The target was a DUF6471 domain-containing protein from Burkholderiales, and the binder was a 118-residue nanobody. The site combined a helical face, carrying both charged and hydrophobic side chains, with a short strand and its flanking loops.

Target sequence: MNPRQFYEARAKSIVKEVRETKDISYKELARRLEATGVTVDVQVLINRINQGKFSFAFALQLLAVMGVEHLEIPQQQAPLKAPGAKKLAR

Starting nanobody: ELQLVESGGGLVQAGGSLTVSCAASGFPIDESSMHWSRQAPGKERELVATIVLSVVFSYADTVKGRFTISRDNAKNTLYLQMNSLKPEDTAMYYCARREPGEGGPKYWGQGTQVTVSG

Structure prediction before any mutation:
């Protein structure tokens, strides 16, 4: 998996799994966003999350209104060039 | 097969501290959504703290700044460190696992009793 694909998939999974774990409906998520001054169409919100096409700023807003307090940044393995590249020595 | 075993509960004075543990077997906790919930007598079970995919941490407003959820992946064990305890924290504390994915079922342990005396 290339680095862009890795981080896109991870960001999507984090948002979706937090919502599921906290039992927050998309309606309730939209309501929380609107309480912060963001205008939100529920169906548009669902589509953005399911496609994973959202900005980092939007991801932060989502996590904040879902009550997330701490995020450890996921790390992909060493950023080597094209597939098959050998790992650099120390 | 799947097991969640809570331990470490007990009687503690208000203002004190206590750590409860949840030993998990049959699945790796670092690939799961785990949480602590609690139930006081005559009340509904409430979510206390969550750790999602081992990287996302959240807390109920009533415990923010006092409770810390953590894990030891090598021991496959979840922890809840509780500080500045109040009588209102008296409850049975349950470790829980949600299977990843939409609508994944939740699994619960037997619970460990925490009693905070004033």
């Amino acid at each position: 998996m290339n680095p862009r694909q890795f981080y896109e998939a991870r960001a999507k999974s984090i948002v979706k799994e937090v919502r599921e774990t906290k039992d927050i409906s998309y309606k309730e998520l939209a309501r929380r966003l609107e309480a912060t001054g963001v205008t939100v169409d529920v169906q548009v919100l669902i589509n953005r999350i399911n496609q994973g096409k959202f900005s980092f700023a939007f991801a932060l807003q989502l996590l904040a209104v879902m009550g997330v307090e701490h995020l450890e940044i996921p790390q992909q393995q060493a950023p080597l060039k094209a597939p098959g590249a050998k790992k650099l020595a120390r | 097969e799947l097991q969640l075993v809570e331990s470490g509960g007990g009687l503690v004075q208000a203002g004190g501290s206590l750590t409860v543990s949840c030993a998990a077997s049959g699945f790796p906790i670092d690939e799961s959504s785990m949480h602590w919930s609690r139930q006081a007598p005559g009340k509904e079970r409430e979510l206390v703290a969550t750790i999602v995919l081992s990287v996302v941490f959240s807390y109920a407003d009533t415990v923010k700044g006092r409770f810390t959820i953590s894990r030891d992946n090598a021991k496959n064990t979840l922890y809840l460190q509780m500080n500045s305890l109040k009588p209102e924290d008296t409850a049975m504390y349950y470790c829980a696992r949600r299977e990843p994915g939409e609508g994944g079922p939740k699994y619960w342990g037997q619970g460990t009793q925490v009693t905070v005396s004033g």

The helical part of the site ran mainly from target R10 to K22, and the strand from E69 to L71. Numbering is sequential along each chain and follows no antibody scheme. All structures and binding effects here were computed, not measured.

The first design tried L53Y in the nanobody's CDR2. The starting sequence could not be placed reliably on the target, so none of its residues had contacts that could be assigned. The change was predicted to be harmful. The tyrosine version had no dependable placement either, leaving the result unexplained.

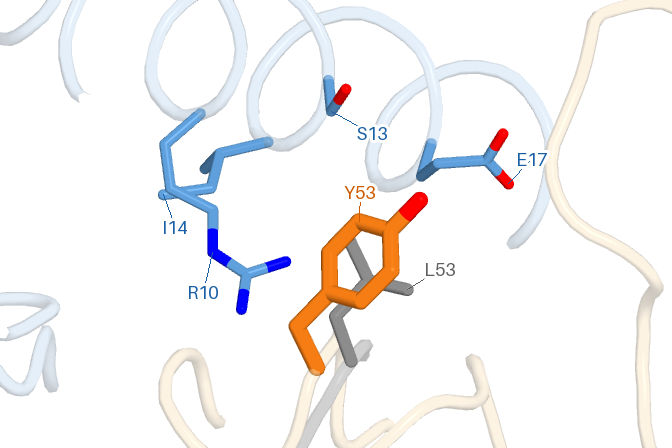
L53Y is shown with target R10, S13, I14 and E17, with the old side chain in gray, the new one in orange and target residues in blue. Dashes in these pictures mark polar contacts in a single prediction; only those that persist from model to model count as bonds in the text.

Next door, V52Y swapped a small branched side chain, its partners likewise unknown, for an aromatic ring. Computed binding went down. The complex remained too uncertain to say why, and the starting nanobody stayed as the parent sequence.

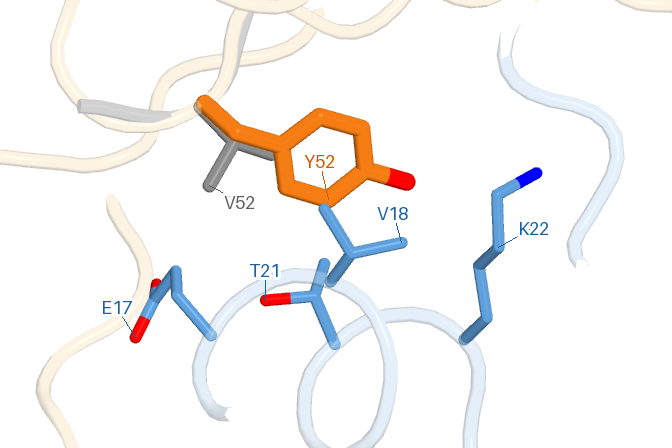
V52Y appears beside target E17, V18, T21 and K22, with the old binder laid onto the new pose.

Another design combined S33H in CDR1 with V52N, L53S and Y59H in CDR2, again with no known contacts to go on. The modelled interaction got weaker, and no clear binding mode emerged. Making two hydrophobic residues polar may have cost something, but the four effects could not be separated.

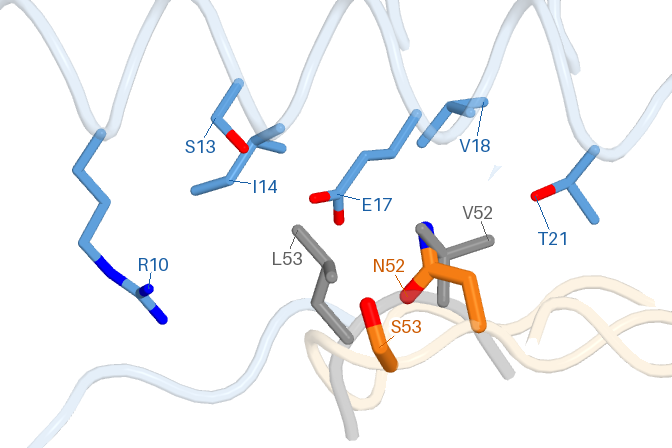
V52N and L53S are drawn with target R10, S13, I14, E17, V18 and T21.

In CDR3, R98I replaced a long, positive side chain of undetermined role with a shorter hydrophobic one. It was predicted to be harmful. With the nanobody's position still unsettled, no particular contact could be blamed.

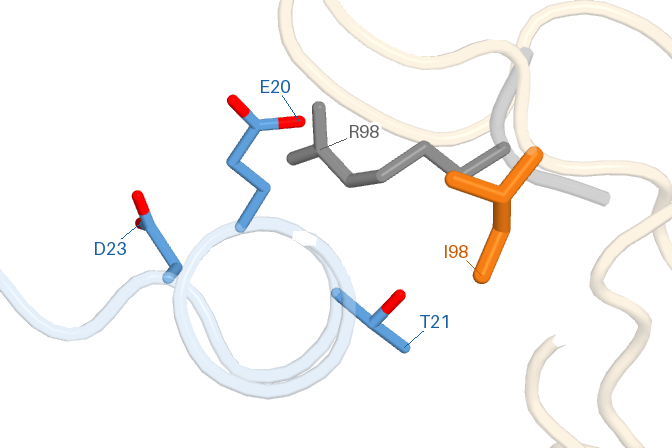
R98I is shown near target E20, T21 and D23.

V56I added one carbon to a CDR2 valine whose neighbours were also undefined. Computed binding fell below that of the parent sequence, and again there was no trustworthy complex to interpret.

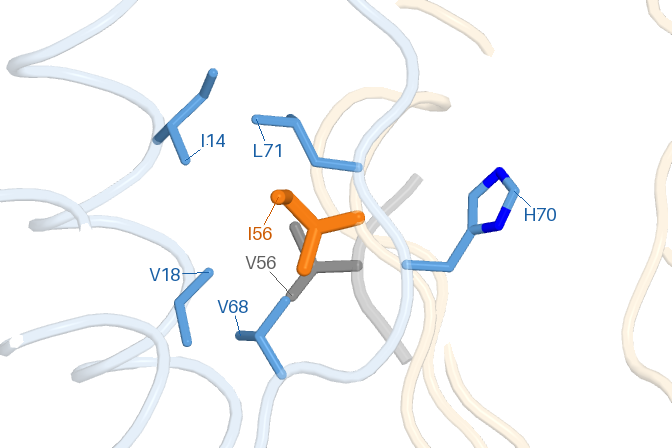
V56I is shown among target I14, V18, V68, H70 and L71.

V56A trimmed the same valine to a methyl group. The modelled interaction got much stronger, and this became the parent sequence. The nanobody now took up a well-defined position, with A56 resting against target V68. A plausible reading is that space was tight there, and alanine let CDR2 settle beside the target strand more easily than valine or isoleucine did.

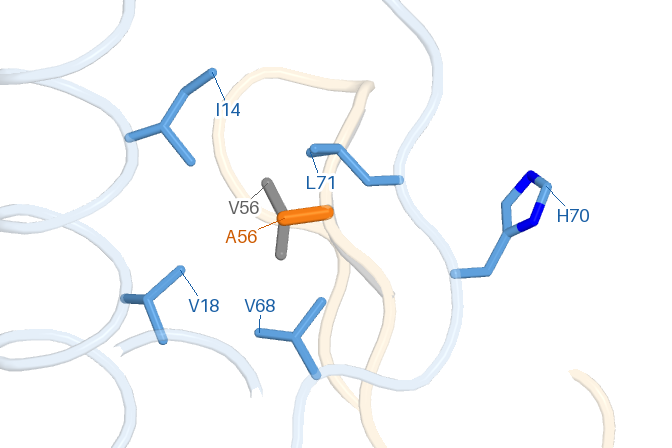
V56A is shown among target I14, V18, V68, H70 and L71.

L53Y was then tried on this background, where the leucine lay against target S13, I14 and E17 and its backbone hydrogen-bonded to R10. Computed binding went down sharply. The defined placement disappeared, suggesting that the long, rigid ring fitted the helix surface less well than leucine.

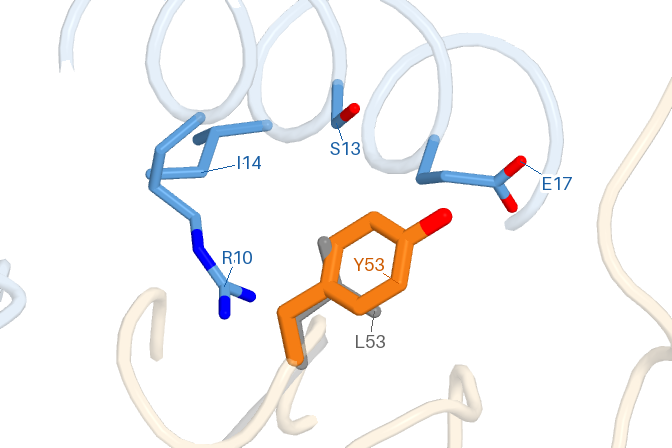
L53Y is drawn beside target R10, S13, I14 and E17.

R98H changed an arginine that formed a salt bridge with target E17, leaned on E20 and hydrogen-bonded to T21. It was predicted to be helpful and was carried forward. Histidine sat against E20 and T21, while the binder's S33 moved its hydrogen bond from T21 to E17, its G101 backbone switched from E17 to E20, and its P100 came to rest on E17. This rearrangement may have more than paid for the lost salt bridge.

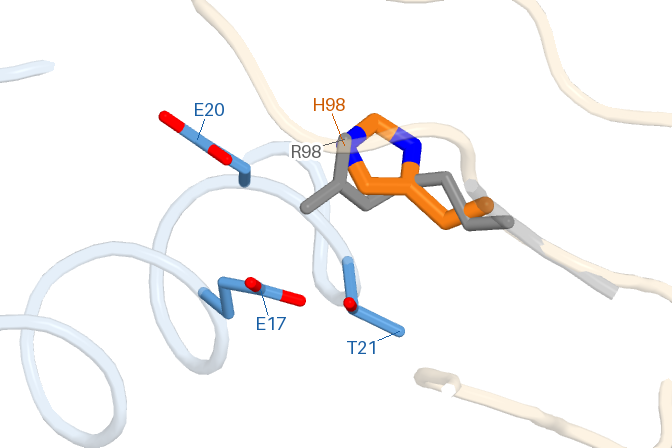
R98H is shown with target E17, E20 and T21.

T50Y enlarged a CDR2 threonine that touched target T21. The modelled interaction got much weaker. Tyrosine reached both T21 and K22, and binder S58 gained a hydrogen bond to the target G67 backbone, but binder L47, H98 and P100 lost their packing against K22, E20 and E17, respectively. The ring probably made room for itself at the expense of the wider fit.

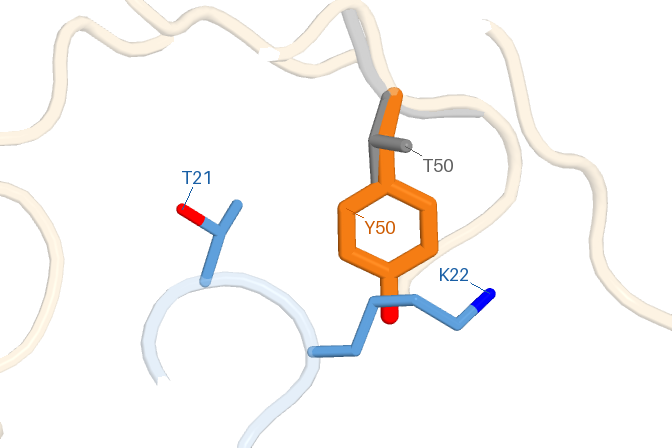
T50Y appears next to target T21 and K22.

D30R, F57I, H98R and K106R came together. Binder D30 had no lasting target contact, F57 paired its backbone with those of target E69 and H70 while packing against H70 and E72, and H98 lay on E20 and T21. Binder K106 made a salt bridge with D23 and a hydrogen bond to the T21 backbone. Computed binding went up, and all four changes entered the parent sequence.

R30 also found no regular partner. I57 kept the backbone pairing and H70 contact but let go of E72, and the restored R98 now formed its salt bridge with E20. R106 held D23 and bonded to the backbones of both E20 and T21, as arginine's broad guanidinium group is well suited to do. Binder H35 and S58 also gained packing against target T21 and K22. Better engagement of the helix end could explain the gain, though no single change can take the credit.

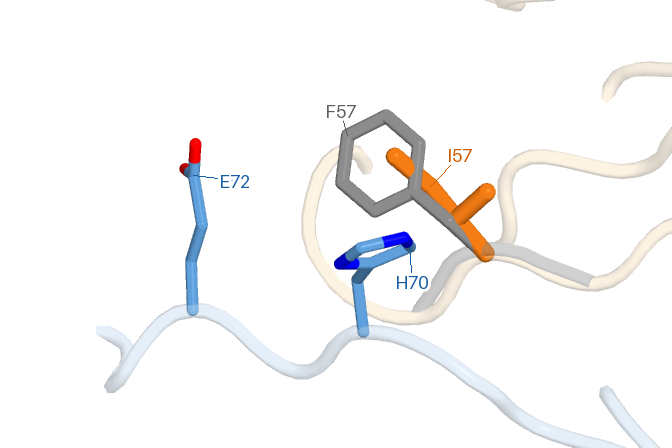
F57I is drawn with target H70 and E72.

S54E put a negative charge on a CDR2 position that only grazed target E72. It was predicted to be very harmful. Glutamate merely brushed R10 and E72. Binder R98 picked up E17 and T21, but the salt bridge from binder R71 to target E72 was lost, along with the contacts from binder S33 to E17 and H35 to T21. Repulsion from E72 may have shifted the nanobody.

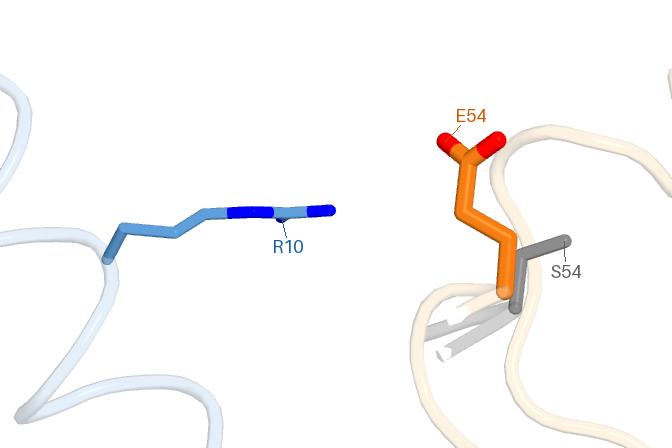
S54E is shown beside target R10.

T50A shortened the threonine lying against target T21. Computed binding dropped steeply. Alanine hardly reached T21, and although binder L47 moved onto that residue and S58 found the target backbone at M66 and G67, the same S33, H35 and R71 contacts vanished. Since tyrosine had also fared badly, position 50 seemed to need something close to threonine's size.

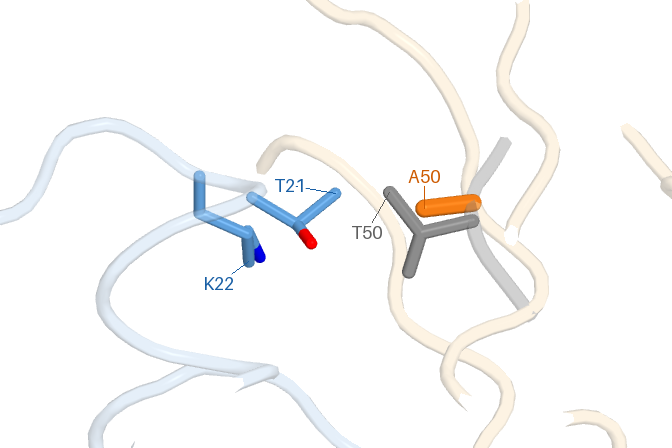
T50A appears next to target T21 and K22.

The next design carried R30D, V52I, A56L and R106K. In the parent sequence, R30 had no regular partner, V52 nestled against target E17, V18 and T21, A56 touched V68, and R106 held D23 and the E20 and T21 backbones. The modelled interaction got far weaker, and the nanobody could no longer be placed reliably. Crowding at 52 or 56 seemed likeliest, since D30 and K106 had both been present in well-defined complexes.

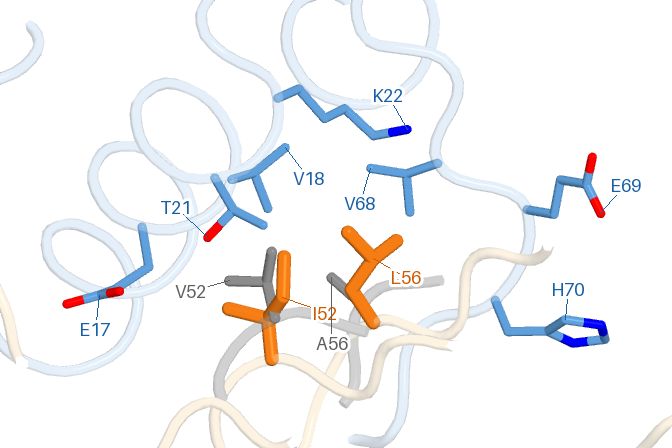
V52I and A56L are drawn with target E17, V18, T21, K22, V68, E69 and H70.

S33H, I57S, R98T and P100Y spanned all three CDRs. Binder S33 had hydrogen-bonded to target E17, I57 had paired with the strand and rested on H70, R98 had formed a salt bridge with E20, and P100 had lain against E17. The set was predicted to be strongly harmful, and no dependable complex remained. Added bulk near E17 and shorter side chains at H70 and E20 could each have contributed.

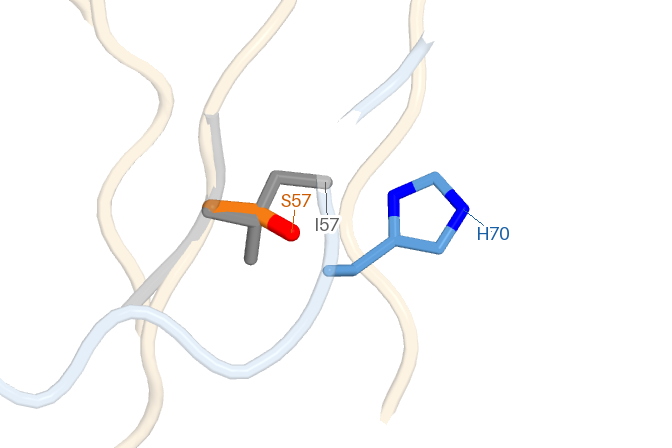
I57S is shown with target H70.

A56H, on its own, replaced the methyl group touching target V68 with a polar ring. Computed binding went down a long way, and the binding mode became uncertain. This fitted the idea that position 56 had little room to spare.

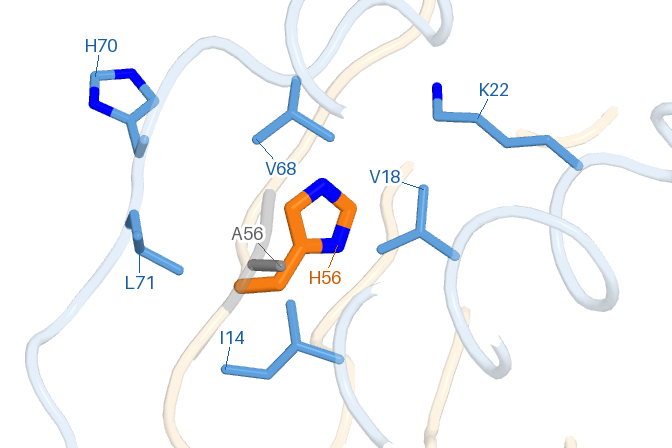
A56H is shown among target I14, V18, K22, V68, H70 and L71.

P28T, V55G, A56V and I57F were tried as a group. Binder P28 had skimmed target A89, while V55 had packed against I14, L71, E72 and P74 and paired with the E72 backbone. A56 had touched V68, and I57 had lain along E69 and H70. The modelled interaction got much weaker.

T28 had no lasting contact, and G55 kept the backbone bond but lost all of valine's packing. V56 reached target I14, V18, V68 and L71, and F57 regained E72, yet the binder's S33, H35 and R71 contacts again fell away. Emptying position 55 while filling 56 may have reseated the loop unfavorably, although the changes were not isolated here. Touching more residues locally did not guarantee a better interface.

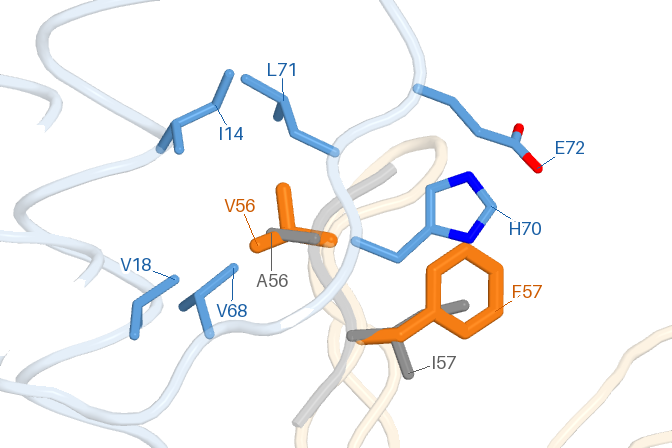
I57F and A56V are drawn with target I14, V18, V68, H70, L71 and E72.

R106Y exchanged the arginine that paired with target D23 and bonded to the E20 and T21 backbones. It was predicted to be very harmful. Tyrosine kept only the T21 bond, binder R98 moved its salt bridge from E20 to E17, and the S33 hydrogen bond and H35 packing were lost. A neutral ring presumably could not replace a positive group beside an aspartate and the exposed carbonyls at a helix end.

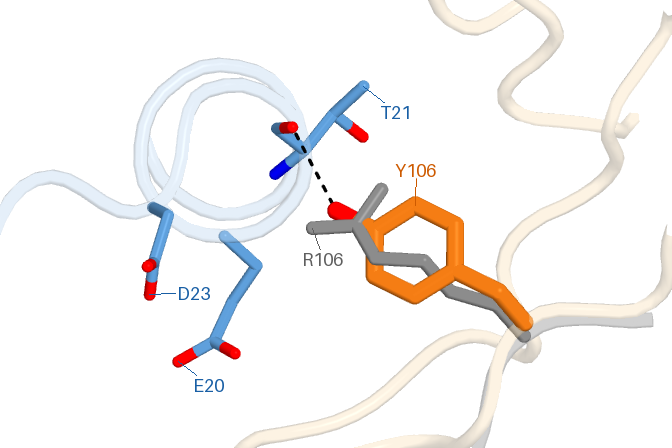
R106Y is shown near target E20, T21 and D23.

Another combination was R30K, Y59H, P100A and R106G. Binder R30 had no regular partner, Y59 only brushed target G67, E69 and H70, P100 rested on E17, and R106 held D23 and the helix end. Computed binding went down heavily. H59 gained packing and hydrogen bonds with E69, but K30, A100 and G106 made no persistent contacts, and binder G101 lost its bond to E20. The CDR3 losses probably outweighed anything gained at 59.

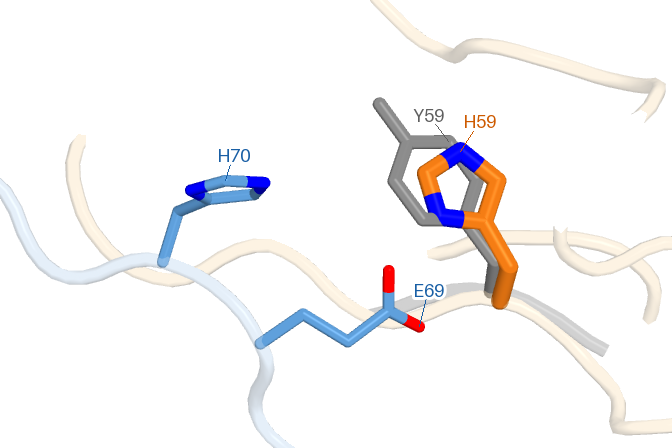
Y59H is drawn beside target E69 and H70.

The best design overall was the one produced by D30R, F57I, H98R and K106R. Because position 98 had returned to arginine, it differed from the start by D30R, V56A, F57I and K106R. Its predicted binding was far stronger than the starting nanobody's, and its interface was modelled with confidence.

Final nanobody: ELQLVESGGGLVQAGGSLTVSCAASGFPIRESSMHWSRQAPGKERELVATIVLSVAISYADTVKGRFTISRDNAKNTLYLQMNSLKPEDTAMYYCARREPGEGGPRYWGQGTQVTVSG

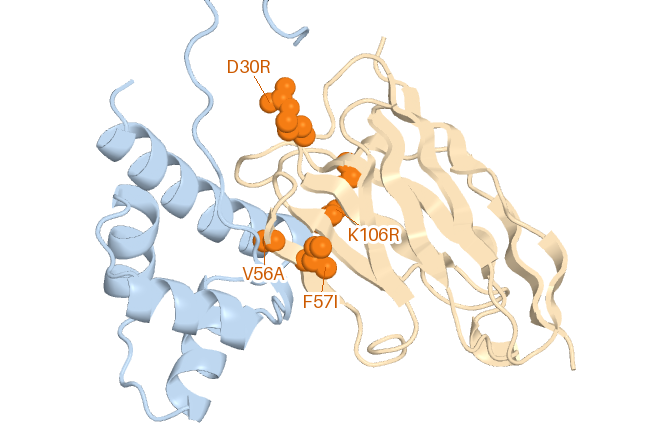
The whole final complex is shown with the target in pale blue, the binder in pale orange and side chains that differ from the start as orange spheres.

For this target, the predictions favored a compact, largely hydrophobic CDR2 spanning the helix and strand. Alanine at binder position 56 had the clearest support. Around it, T50, V52 and L53 covered the helix, V55 packed against target I14, L71 and P74, and the backbones of 55 and 57 paired with the strand region. They also favored charged partners around that core: binder R106 for target D23, R98 for E20, E31 for R10 and E102 for R19, with framework K64 and R71 for E69 and E72. Those last four binder residues were never varied, and histidine also served at 98.

The changes to avoid, by these predictions, were extra bulk at 56, tyrosine at 52 or 53, a much larger or smaller residue at 50, glutamate at 54, and loss of the positive side chain at 106. Several designs with much weaker computed binding also lost the contacts from binder S33 to target E17 and from H35 to T21, so the predictions favored preserving that fit against the helix over adding contacts elsewhere.